The target is a bacterial protein of the DinB family, and the sequence shown may be a single domain of it. Its site is a short, largely hydrophobic helix with a proline-containing loop on either side, addressed here by a 75-residue minibinder. All structures and binding effects below come from computation, and none has been measured.

Target sequence: MPAFLHEPAVRDALKQRVARLRPDATHRWGQMTVDQMLWHVNSGLESSLGRFAVKEQRLPLPNAVVKFLVFNLPWRRGKTPTAPEFVARDRYDFERERERLLGLIDEVTAKPVDSPWPASSFMGPMSGRDWMRMHARHLDHHLAQFGE

Starting binder: MKLSDEVIERLAAIIAPEYLNSDMKDIEKAVDAVLEFVFIFLGDDDDDDDDDEYRKRLRKMLLKLVKKELKKLNR

The predicted pose of the binder on its target:
Amino acid sequence: MPAFLHEPAVRDALKQRVARLRPDATHRWGQMTVDQMLWHVNSGLESSLGRFAVKEQRLPLPNAVVKFLVFNLPWRRGKTPTAPEFVARDRYDFERERERLLGLIDEVTAKPVDSPWPASSFMGPMSGRDWMRMHARHLDHHLAQFGE
Amino acid sequence: MKLSDEVIERLAAIIAPEYLNSDMKDIEKAVDAVLEFVFIFLGDDDDDDDDDEYRKRLRKMLLKLVKKELKKLNR
């Protein structure tokens, strides 16, 4: 059964995992530092709030097919495709980005699920439930990447 | 890593309605685009030999199932 970020048990468990991250945590796969991972995840959350400027990535696939693949394929320990705007290119303050993530989780989960939500760069139109499912999966993936 | 038969069947059922009345050439292009996306998720660590063989088998299976779904939708 899929997890949704706005469910209190899911939200609180993910926030606890974020709070346990350490600035010296190292990736178990991929190439990001922990501060880069936090920035990457924060950018995704801000994108779902309409605050991060992301160019729509038009794949040669209908949105329904892309969404099915993203939600139903296993996410391998390696790199998933990332829009250029979500690729961390700098170093970031760990404490600031971690606090920002905790706040963004609160902001995203406070927005009414049934309200209008922005489109995804890869998946096109998104419901609030689609975003809650995507964020829970995305956070779980990257927290595991850093041992949490 | 291999997709389950159920996932492949569901994928074919989602693809087919998007390509109703399309030429077979366009359906093959659509399936190839789907496989490119699939292997971004499945094969990013690339064991090239195993992924290539599985991709060929998956392509054949997915084309067969999409054609089957198109026949059902056109009836």
């Amino acid at each position: 059964m899929p997890a949704f970020l706005h469910e209190p048990a899911v939200r609180d468990a993910l926030k606890q995992r974020v709070a346990r991250l350490r600035p010296d945590a190292t990736h178990r796969w991929g190439q990001m530092t922990v501060d880069q991972m936090l920035w990457h995840v924060n950018s995704g959350l801000e994108s779902s709030l309409g605050r991060f400027a992301v160019k729509e990535q038009r794949l040669p696939l209908p949105n329904a097919v892309v969404k099915f693949l993203v939600f139903n394929l296993p996410w391998r320990r390696g790199k998933t495709p990332t829009a250029p705007e979500f690729v961390a290119r700098d170093r970031y303050d760990f404490e600031r980005e971690r606090e920002r993530l905790l706040g963004l989780i609160d902001e995203v989960t406070a927005k009414p699920v049934d309200s209008p939500w922005p489109a995804s760069s890869f998946m096109g139109p998104m419901s609030g439930r689609d975003w809650m499912r995507m964020h829970a999966r995305h956070l779980d993936h990257h927290l595991a990447q850093f041992g949490e | 890593m291999k997709l389950s038969d159920e996932v492949i069947e569901r994928l074919a059922a989602i693809i087919a309605p998007e390509y109703l009345n399309s030429d077979m050439k366009d359906i093959e292009k659509a399936v190839d685009a789907v496989l490119e996306f699939v292997f971004i998720f499945l094969g990013d660590d690339d064991d090239d030999d195993d992924d290539d063989e599985y991709r060929k088998r998956l392509r054949k299976m997915l084309l067969k199932l999409v054609k089957k779904e198109l026949k059902k939708l056109n009836r």

At the start, the binder's first helix lies against the target's Pro62, Ala64, Val65, Phe68 and Leu69, and its second reaches from target Leu61 to Trp75 and Pro81. Throughout, residues numbered below 50 are the binder's and those from 59 upward are the target's. Each mutant is made from, and compared with, the template, meaning the best design so far.

## Mutant 1: Leu42Trp

Binder Leu42, in the loop after the second helix, rests on target Pro74. Changing it to tryptophan leaves predicted affinity about level, so the template stays. The indole also rests on Pro74, while binder Phe41 loses target Leu73. The extra bulk apparently finds no new surface to cover.

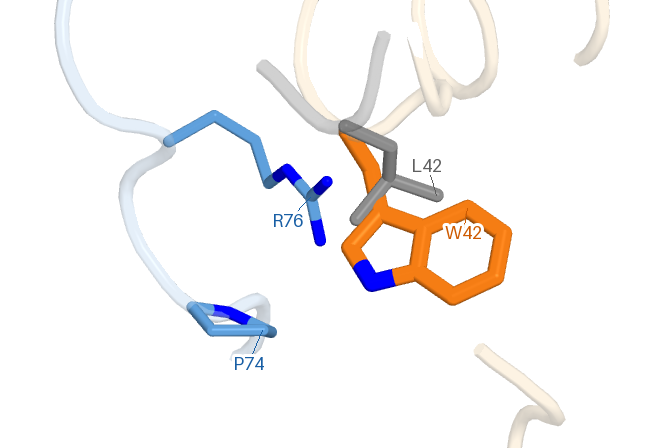
Leu42Trp beside Pro74 and Arg76, with the old side chain in gray, the new one in orange and target residues in blue. These views use one predicted model apiece and draw its polar contacts as dashes; the text follows the consensus of the predictions, so the two can differ.

## Mutant 2: Ala33Asn and Leu42Ile

Ala33, in the second helix, touches target Leu61, and Leu42 touches Pro74. With asparagine and isoleucine in their places, the mutant comes out ahead in the prediction and becomes the template. Asn33 lies against target Pro60 and hydrogen-bonds to its backbone, whereas Ile42 only grazes Arg76. Binder Val34 and Phe41 gain Val65 and Leu69, respectively, and Leu3 loses Leu73. The hydrogen bond is a plausible benefit, but neither substitution is tested alone.

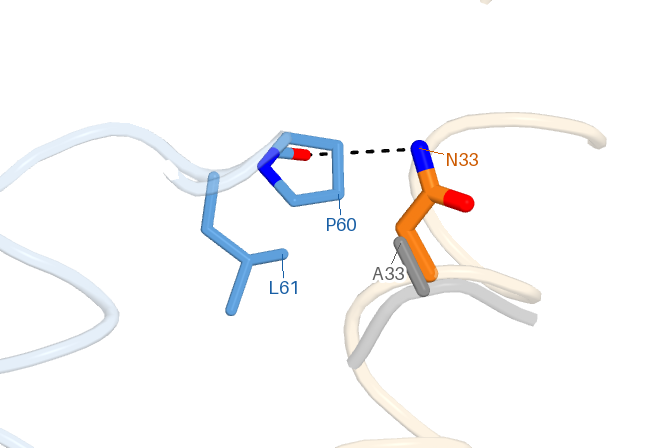
Ala33Asn with target Pro60 and Leu61.

## Mutant 3: Asp44Ser

Loop residue Asp44, which brushes target Arg76, becomes serine. The prediction hardly moves, and the substitution is dropped. Serine is equally peripheral, suggesting that the charge here contributes little. Elsewhere, the backbone of binder Phe39 gains a hydrogen bond to Arg76, and Arg10 loses one to Asn72.

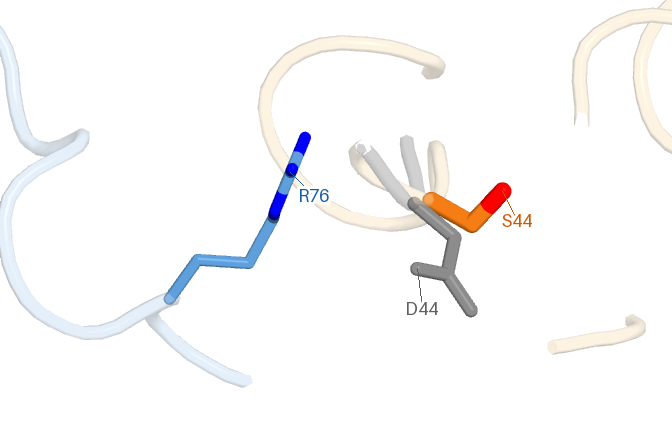
Asp44Ser near target Arg76.

## Mutant 4: Phe41Leu and Gly43Asp

Phe41 ends the second helix against target Leu69, Val70, Leu73 and Trp75, and the backbone of Gly43 hydrogen-bonds to Arg76. Together, leucine and aspartate come out even with the template, which is retained. Leu41 keeps Leu69 and Leu73 and bonds backbone to backbone with Arg76, while Asp43 only skims Arg76 and Lys79. Binder Phe37 picks up Val70, so losses and gains may cancel.

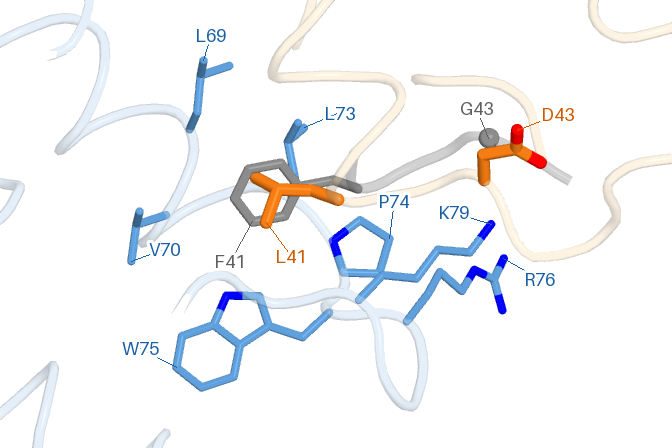
Phe41Leu and Gly43Asp among target Leu69, Val70, Leu73, Trp75, Arg76 and Lys79.

## Mutant 5: Asp45Gln

Asp45, in the binder's acidic loop, forms salt bridges with target Arg76 and Lys79. Neutral glutamine is expected to leave affinity much the same and is not kept. Gln45 has no lasting contact with the target. Exposed salt bridges compete with water, which may explain why losing them costs so little.

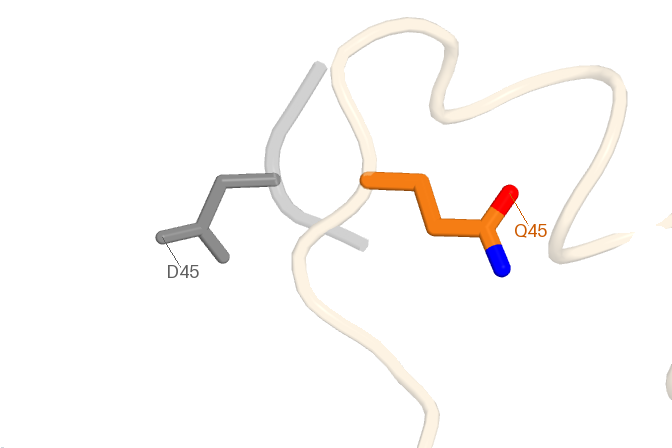
Asp45Gln, with the old binder overlaid on the new pose and no target residue near enough to draw.

## Mutant 6: Phe37Ile

From the second helix, Phe37 covers target Leu59, Leu61 and Leu69. The isoleucine mutant ties with the template in the prediction and is set aside. Ile37 gives up Leu59 but holds the other leucines, so a smaller hydrophobic side chain seems adequate.

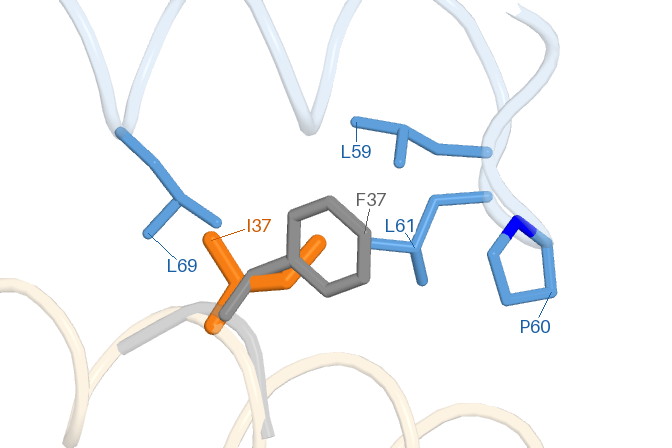
Phe37Ile with target Leu59, Pro60, Leu61 and Leu69.

## Mutant 7: Ile40Ala

Ile40, late in the second helix, makes only glancing contact with target Arg76, Lys79 and Pro81. Trimming it to alanine is expected to enhance affinity, and this mutant becomes the template. Ala40 still grazes Arg76 and Lys79, while the surrounding contacts shift. Binder Leu3, Ile15 and Asn33 gain Leu73, Val65 and Leu61, respectively, Val34 loses Val65, and Phe41 leaves Leu69 and Val70. Removing poorly used bulk may let the binder settle better, although the same new contacts appear with Phe37Ile and so cannot alone explain the gain.

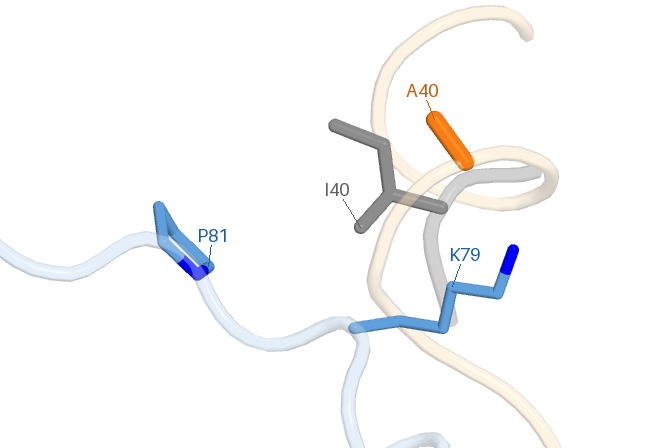
Ile40Ala near target Lys79 and Pro81.

## Mutant 8: Ile42Phe

In the current template, Ile42 leans on target Leu73. Phenylalanine here comes out ahead in the prediction and is carried forward. Its ring nestles among Leu69, Val70, Leu73, Pro74 and Trp75, probably filling hydrophobic space that Phe41 has partly vacated. Aromatic character alone seems insufficient, since tryptophan brought no gain. That ring is larger, however, and was tried with Ile40 still present and Phe41 on Val70.

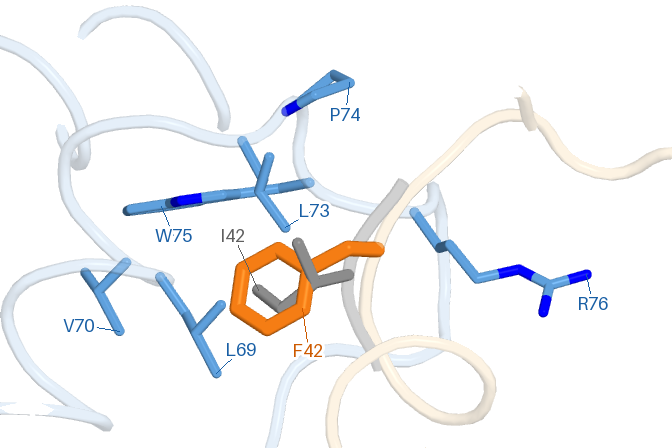
Ile42Phe surrounded by target Leu69, Val70, Leu73, Pro74, Trp75 and Arg76.

## Mutant 9: Met1Phe

The binder's N-terminal methionine sits against target Pro74. Swapping in phenylalanine makes no real difference to the prediction, and Met1 stays. The ring meets the same proline and nothing more, as might be expected of a loosely held chain end.

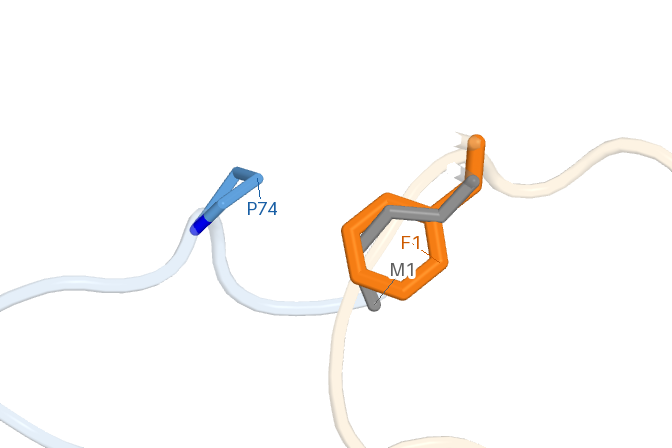
Met1Phe beside target Pro74.

## Mutant 10: Arg10Leu and Asp44Glu

Arg10, in the first helix, lies along target Phe68, and Asp44 is at the fringe of Arg76. Predicted affinity is essentially unchanged with leucine and glutamate, so neither is adopted. Leu10 keeps the Phe68 contact, perhaps standing in for arginine's aliphatic stem, and Glu44 just reaches Pro74. Binder Asp49 gains a salt bridge with Arg76, while Ile15 loses Val65 and Phe41 loses Thr80.

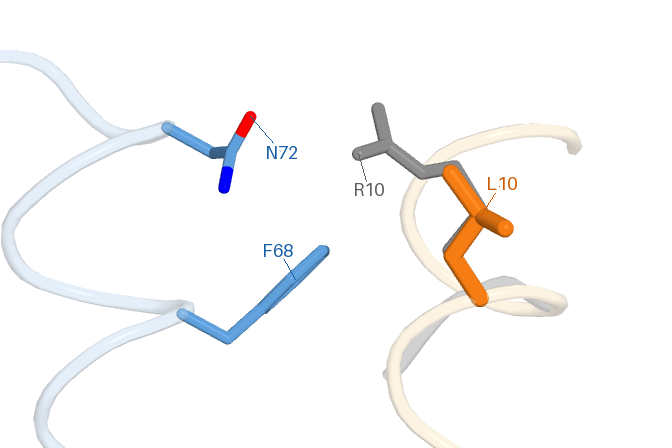
Arg10Leu with target Phe68 and Asn72.

## Mutant 11: Leu11Tyr

Leu11, midway along the first helix, fits against target Phe68 and Leu69. Tyrosine is expected to reduce affinity sharply, and the template is kept. Tyr11 retains those neighbours and adds Val65, but binder Val34 loses its own contact with Val65. The large, rigid ring probably crowds a snug spot, despite touching more of the target.

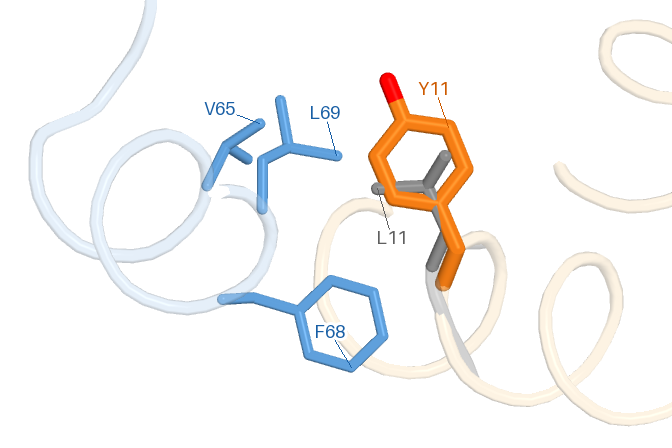
Leu11Tyr against target Val65, Phe68 and Leu69.

## Mutant 12: Val7Glu and Leu11Ala

Val7 and Leu11, a helical turn apart, both touch target Phe68, and Leu11 also meets Leu69. With glutamate and alanine, the mutant comes out far behind in the prediction and is discarded. Glu7 only skirts Phe68 and Asn72, and Ala11 no longer reaches Leu69. Binder Val34 loses Leu61, though Glu18 and Phe37 gain contacts. A charge beside the hydrophobic patch, a gap at position 11, or both could be responsible.

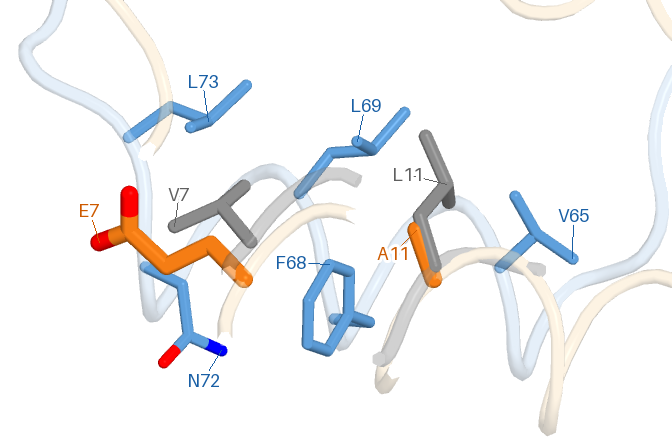
Val7Glu and Leu11Ala facing target Val65, Phe68, Leu69, Asn72 and Leu73.

## Mutant 13: Ile14Arg

Further along the first helix, Ile14 spans target Ala64, Val65 and Phe68. Arginine comes out level in the prediction and is not carried forward. It loses Val65 but keeps Ala64 and Phe68, presumably using its carbon chain while its charge stays in water.

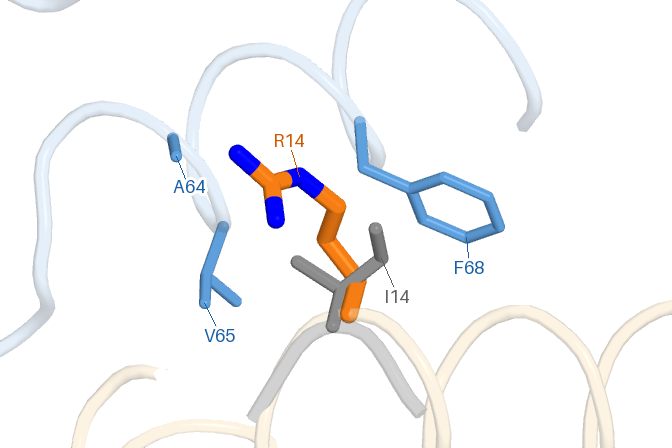
Ile14Arg with target Ala64, Val65 and Phe68.

## Mutant 14: Phe39Gln

Phe39, in the second helix, meets the target only through a backbone hydrogen bond to Arg76. No appreciable change in affinity is expected with glutamine, and the template stands. Gln39 keeps only a faint contact with Arg76, and binder Met1 gains Leu73. Neither the ring nor that bond appears essential.

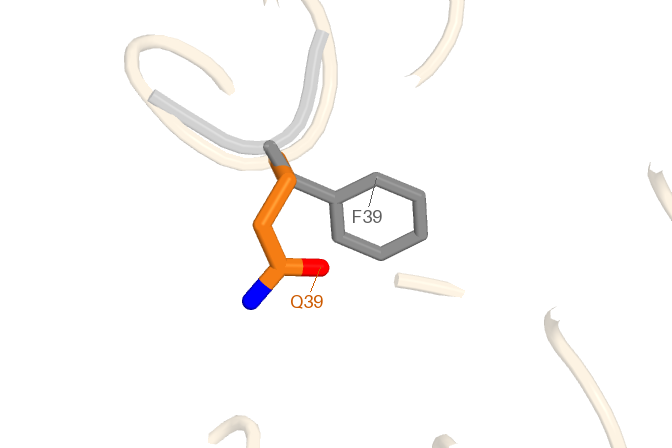
Phe39Gln, with no target residue close enough to show.

## Mutant 15: Val7Ile

Val7, resting on target Phe68, is lengthened to isoleucine. The prediction does not separate the two, so valine remains. Ile7 touches the same ring, and binder Ile15 slips off Val65. The added carbon seems to find nothing useful.

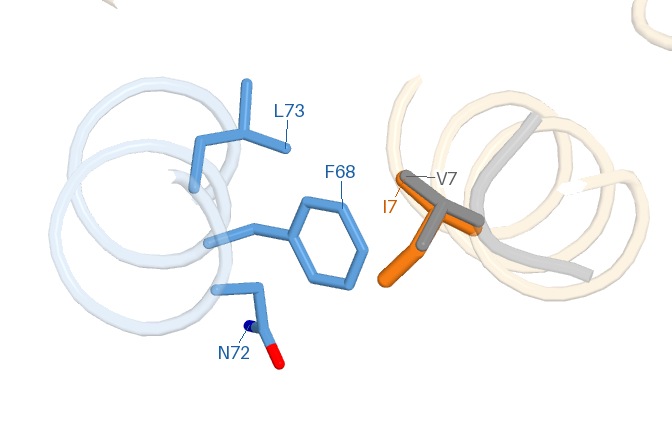
Val7Ile near target Phe68, Asn72 and Leu73.

## Mutant 16: Phe39Tyr

This substitution adds a hydroxyl to Phe39, whose backbone bonds to target Arg76. The mutant is on a par with the template in the prediction and is left aside. The backbone bond survives, and Met1 again gains Leu73. As with glutamine, the side chain seems too far from the target to matter.

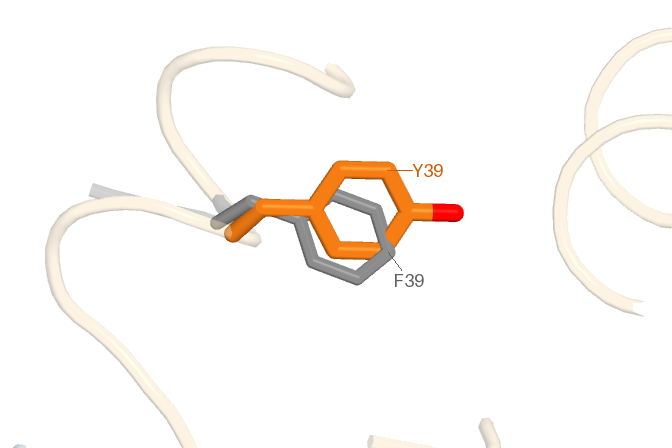
Phe39Tyr, with no target residue within drawing range.

## Mutant 17: Asp45Glu

In this template, Asp45 hydrogen-bonds to the backbone of target Arg77. Extending it to glutamate leaves the expected affinity about where it was, and aspartate stays. Glu45 loses the bond and only brushes Arg76 and Arg77. Like Asp45Gln, this suggests that the position's polar contacts are dispensable.

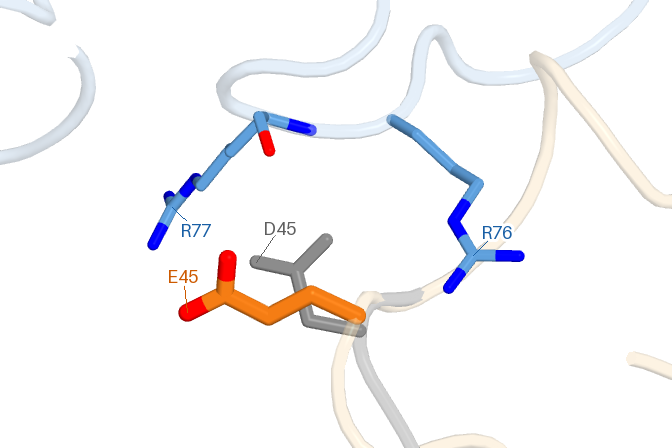
Asp45Glu beside target Arg76 and Arg77.

## Mutant 18: Phe37Met

Phe37 now contacts target Leu59, Leu61, Val66 and Leu69. Methionine comes out neither ahead nor behind in the prediction, so the template is unchanged. Like isoleucine, it lets go of Leu59 and keeps the rest. This patch seems to need hydrophobic cover more than a particular shape.

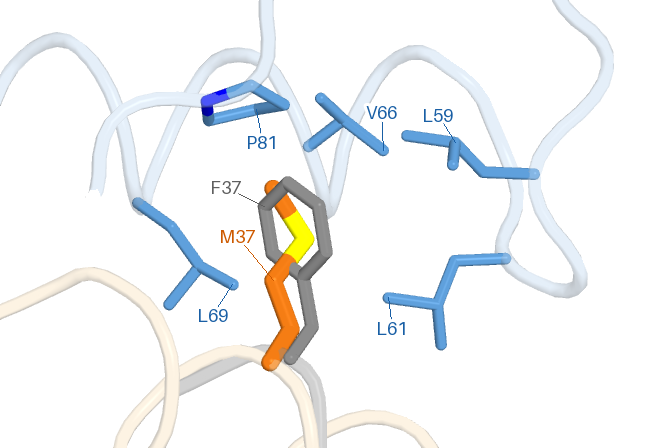
Phe37Met with target Leu59, Leu61, Val66, Leu69 and Pro81.

## Mutant 19: Leu11Phe

Leu11, seated against target Phe68 and Leu69, becomes phenylalanine. This is expected to reduce affinity greatly, and leucine is retained. The ring adds Val65, but binder Ile15 loses that residue, and Asn33 loses both its hydrogen bond and its packing with Pro60. Since tyrosine behaves similarly, ring bulk is a likelier cause than tyrosine's hydroxyl.

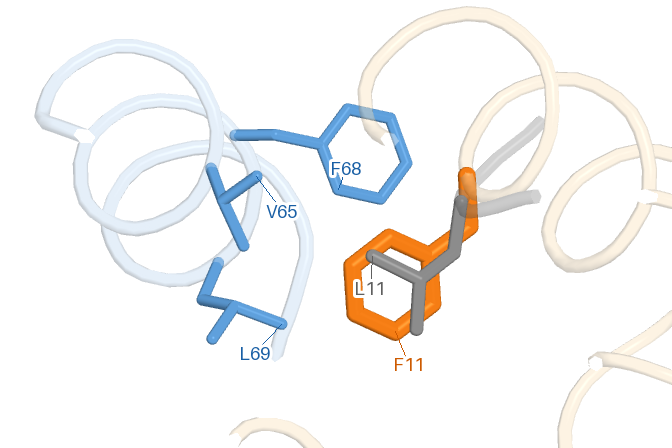
Leu11Phe against target Val65, Phe68 and Leu69.

## The final design

The best design is mutant 8, which differs from the start by Ala33Asn, Ile40Ala and Leu42Phe. It comes out far ahead of the starting binder in the prediction, and its interface is modelled with confidence.

Final binder: MKLSDEVIERLAAIIAPEYLNSDMKDIEKAVDNVLEFVFAFFGDDDDDDDDDEYRKRLRKMLLKLVKKELKKLNR

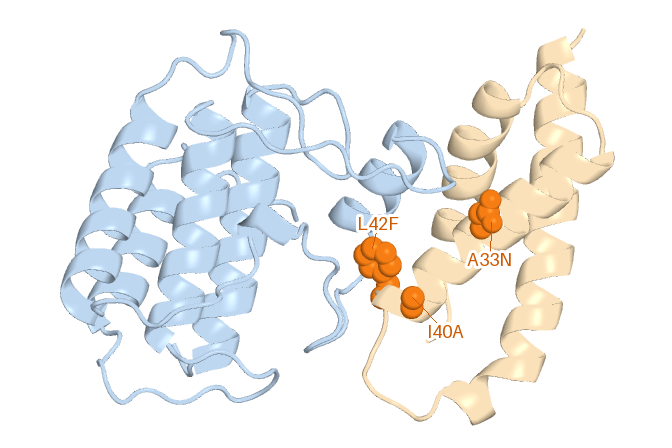
The final complex, with the target in pale blue, the binder in pale orange and the side chains that differ from the start as orange spheres.

## What the target wants

The predictions favor well-fitted hydrophobic side chains around the target's short helix. Binder position 11, against target Phe68 and Leu69, appears the most demanding and is best left as leucine. At position 42, they favor phenylalanine reaching into the patch from target Leu69 to Trp75, in a design with a small alanine at position 40. Asn33 offers a hydrogen bond to the backbone of target Pro60, though its benefit is seen only together with Leu42Ile.

Other binder positions allow more choice. Position 37 covers target Leu61 and Leu69 comparably with phenylalanine, isoleucine or methionine, supported by Val34 and Val38. Around target Phe68, position 7 accepts valine or isoleucine, and positions 10 and 14 tolerate arginine or an aliphatic residue. The substitutions tried at positions 1, 39, 44 and 45 change little, even when salt bridges to the target's basic loop are lost.

The predictions argue against an aromatic ring at position 11, and against shrinking that residue while placing a charge at position 7. For this target, they favor a side chain that fits its space over one that simply touches more residues.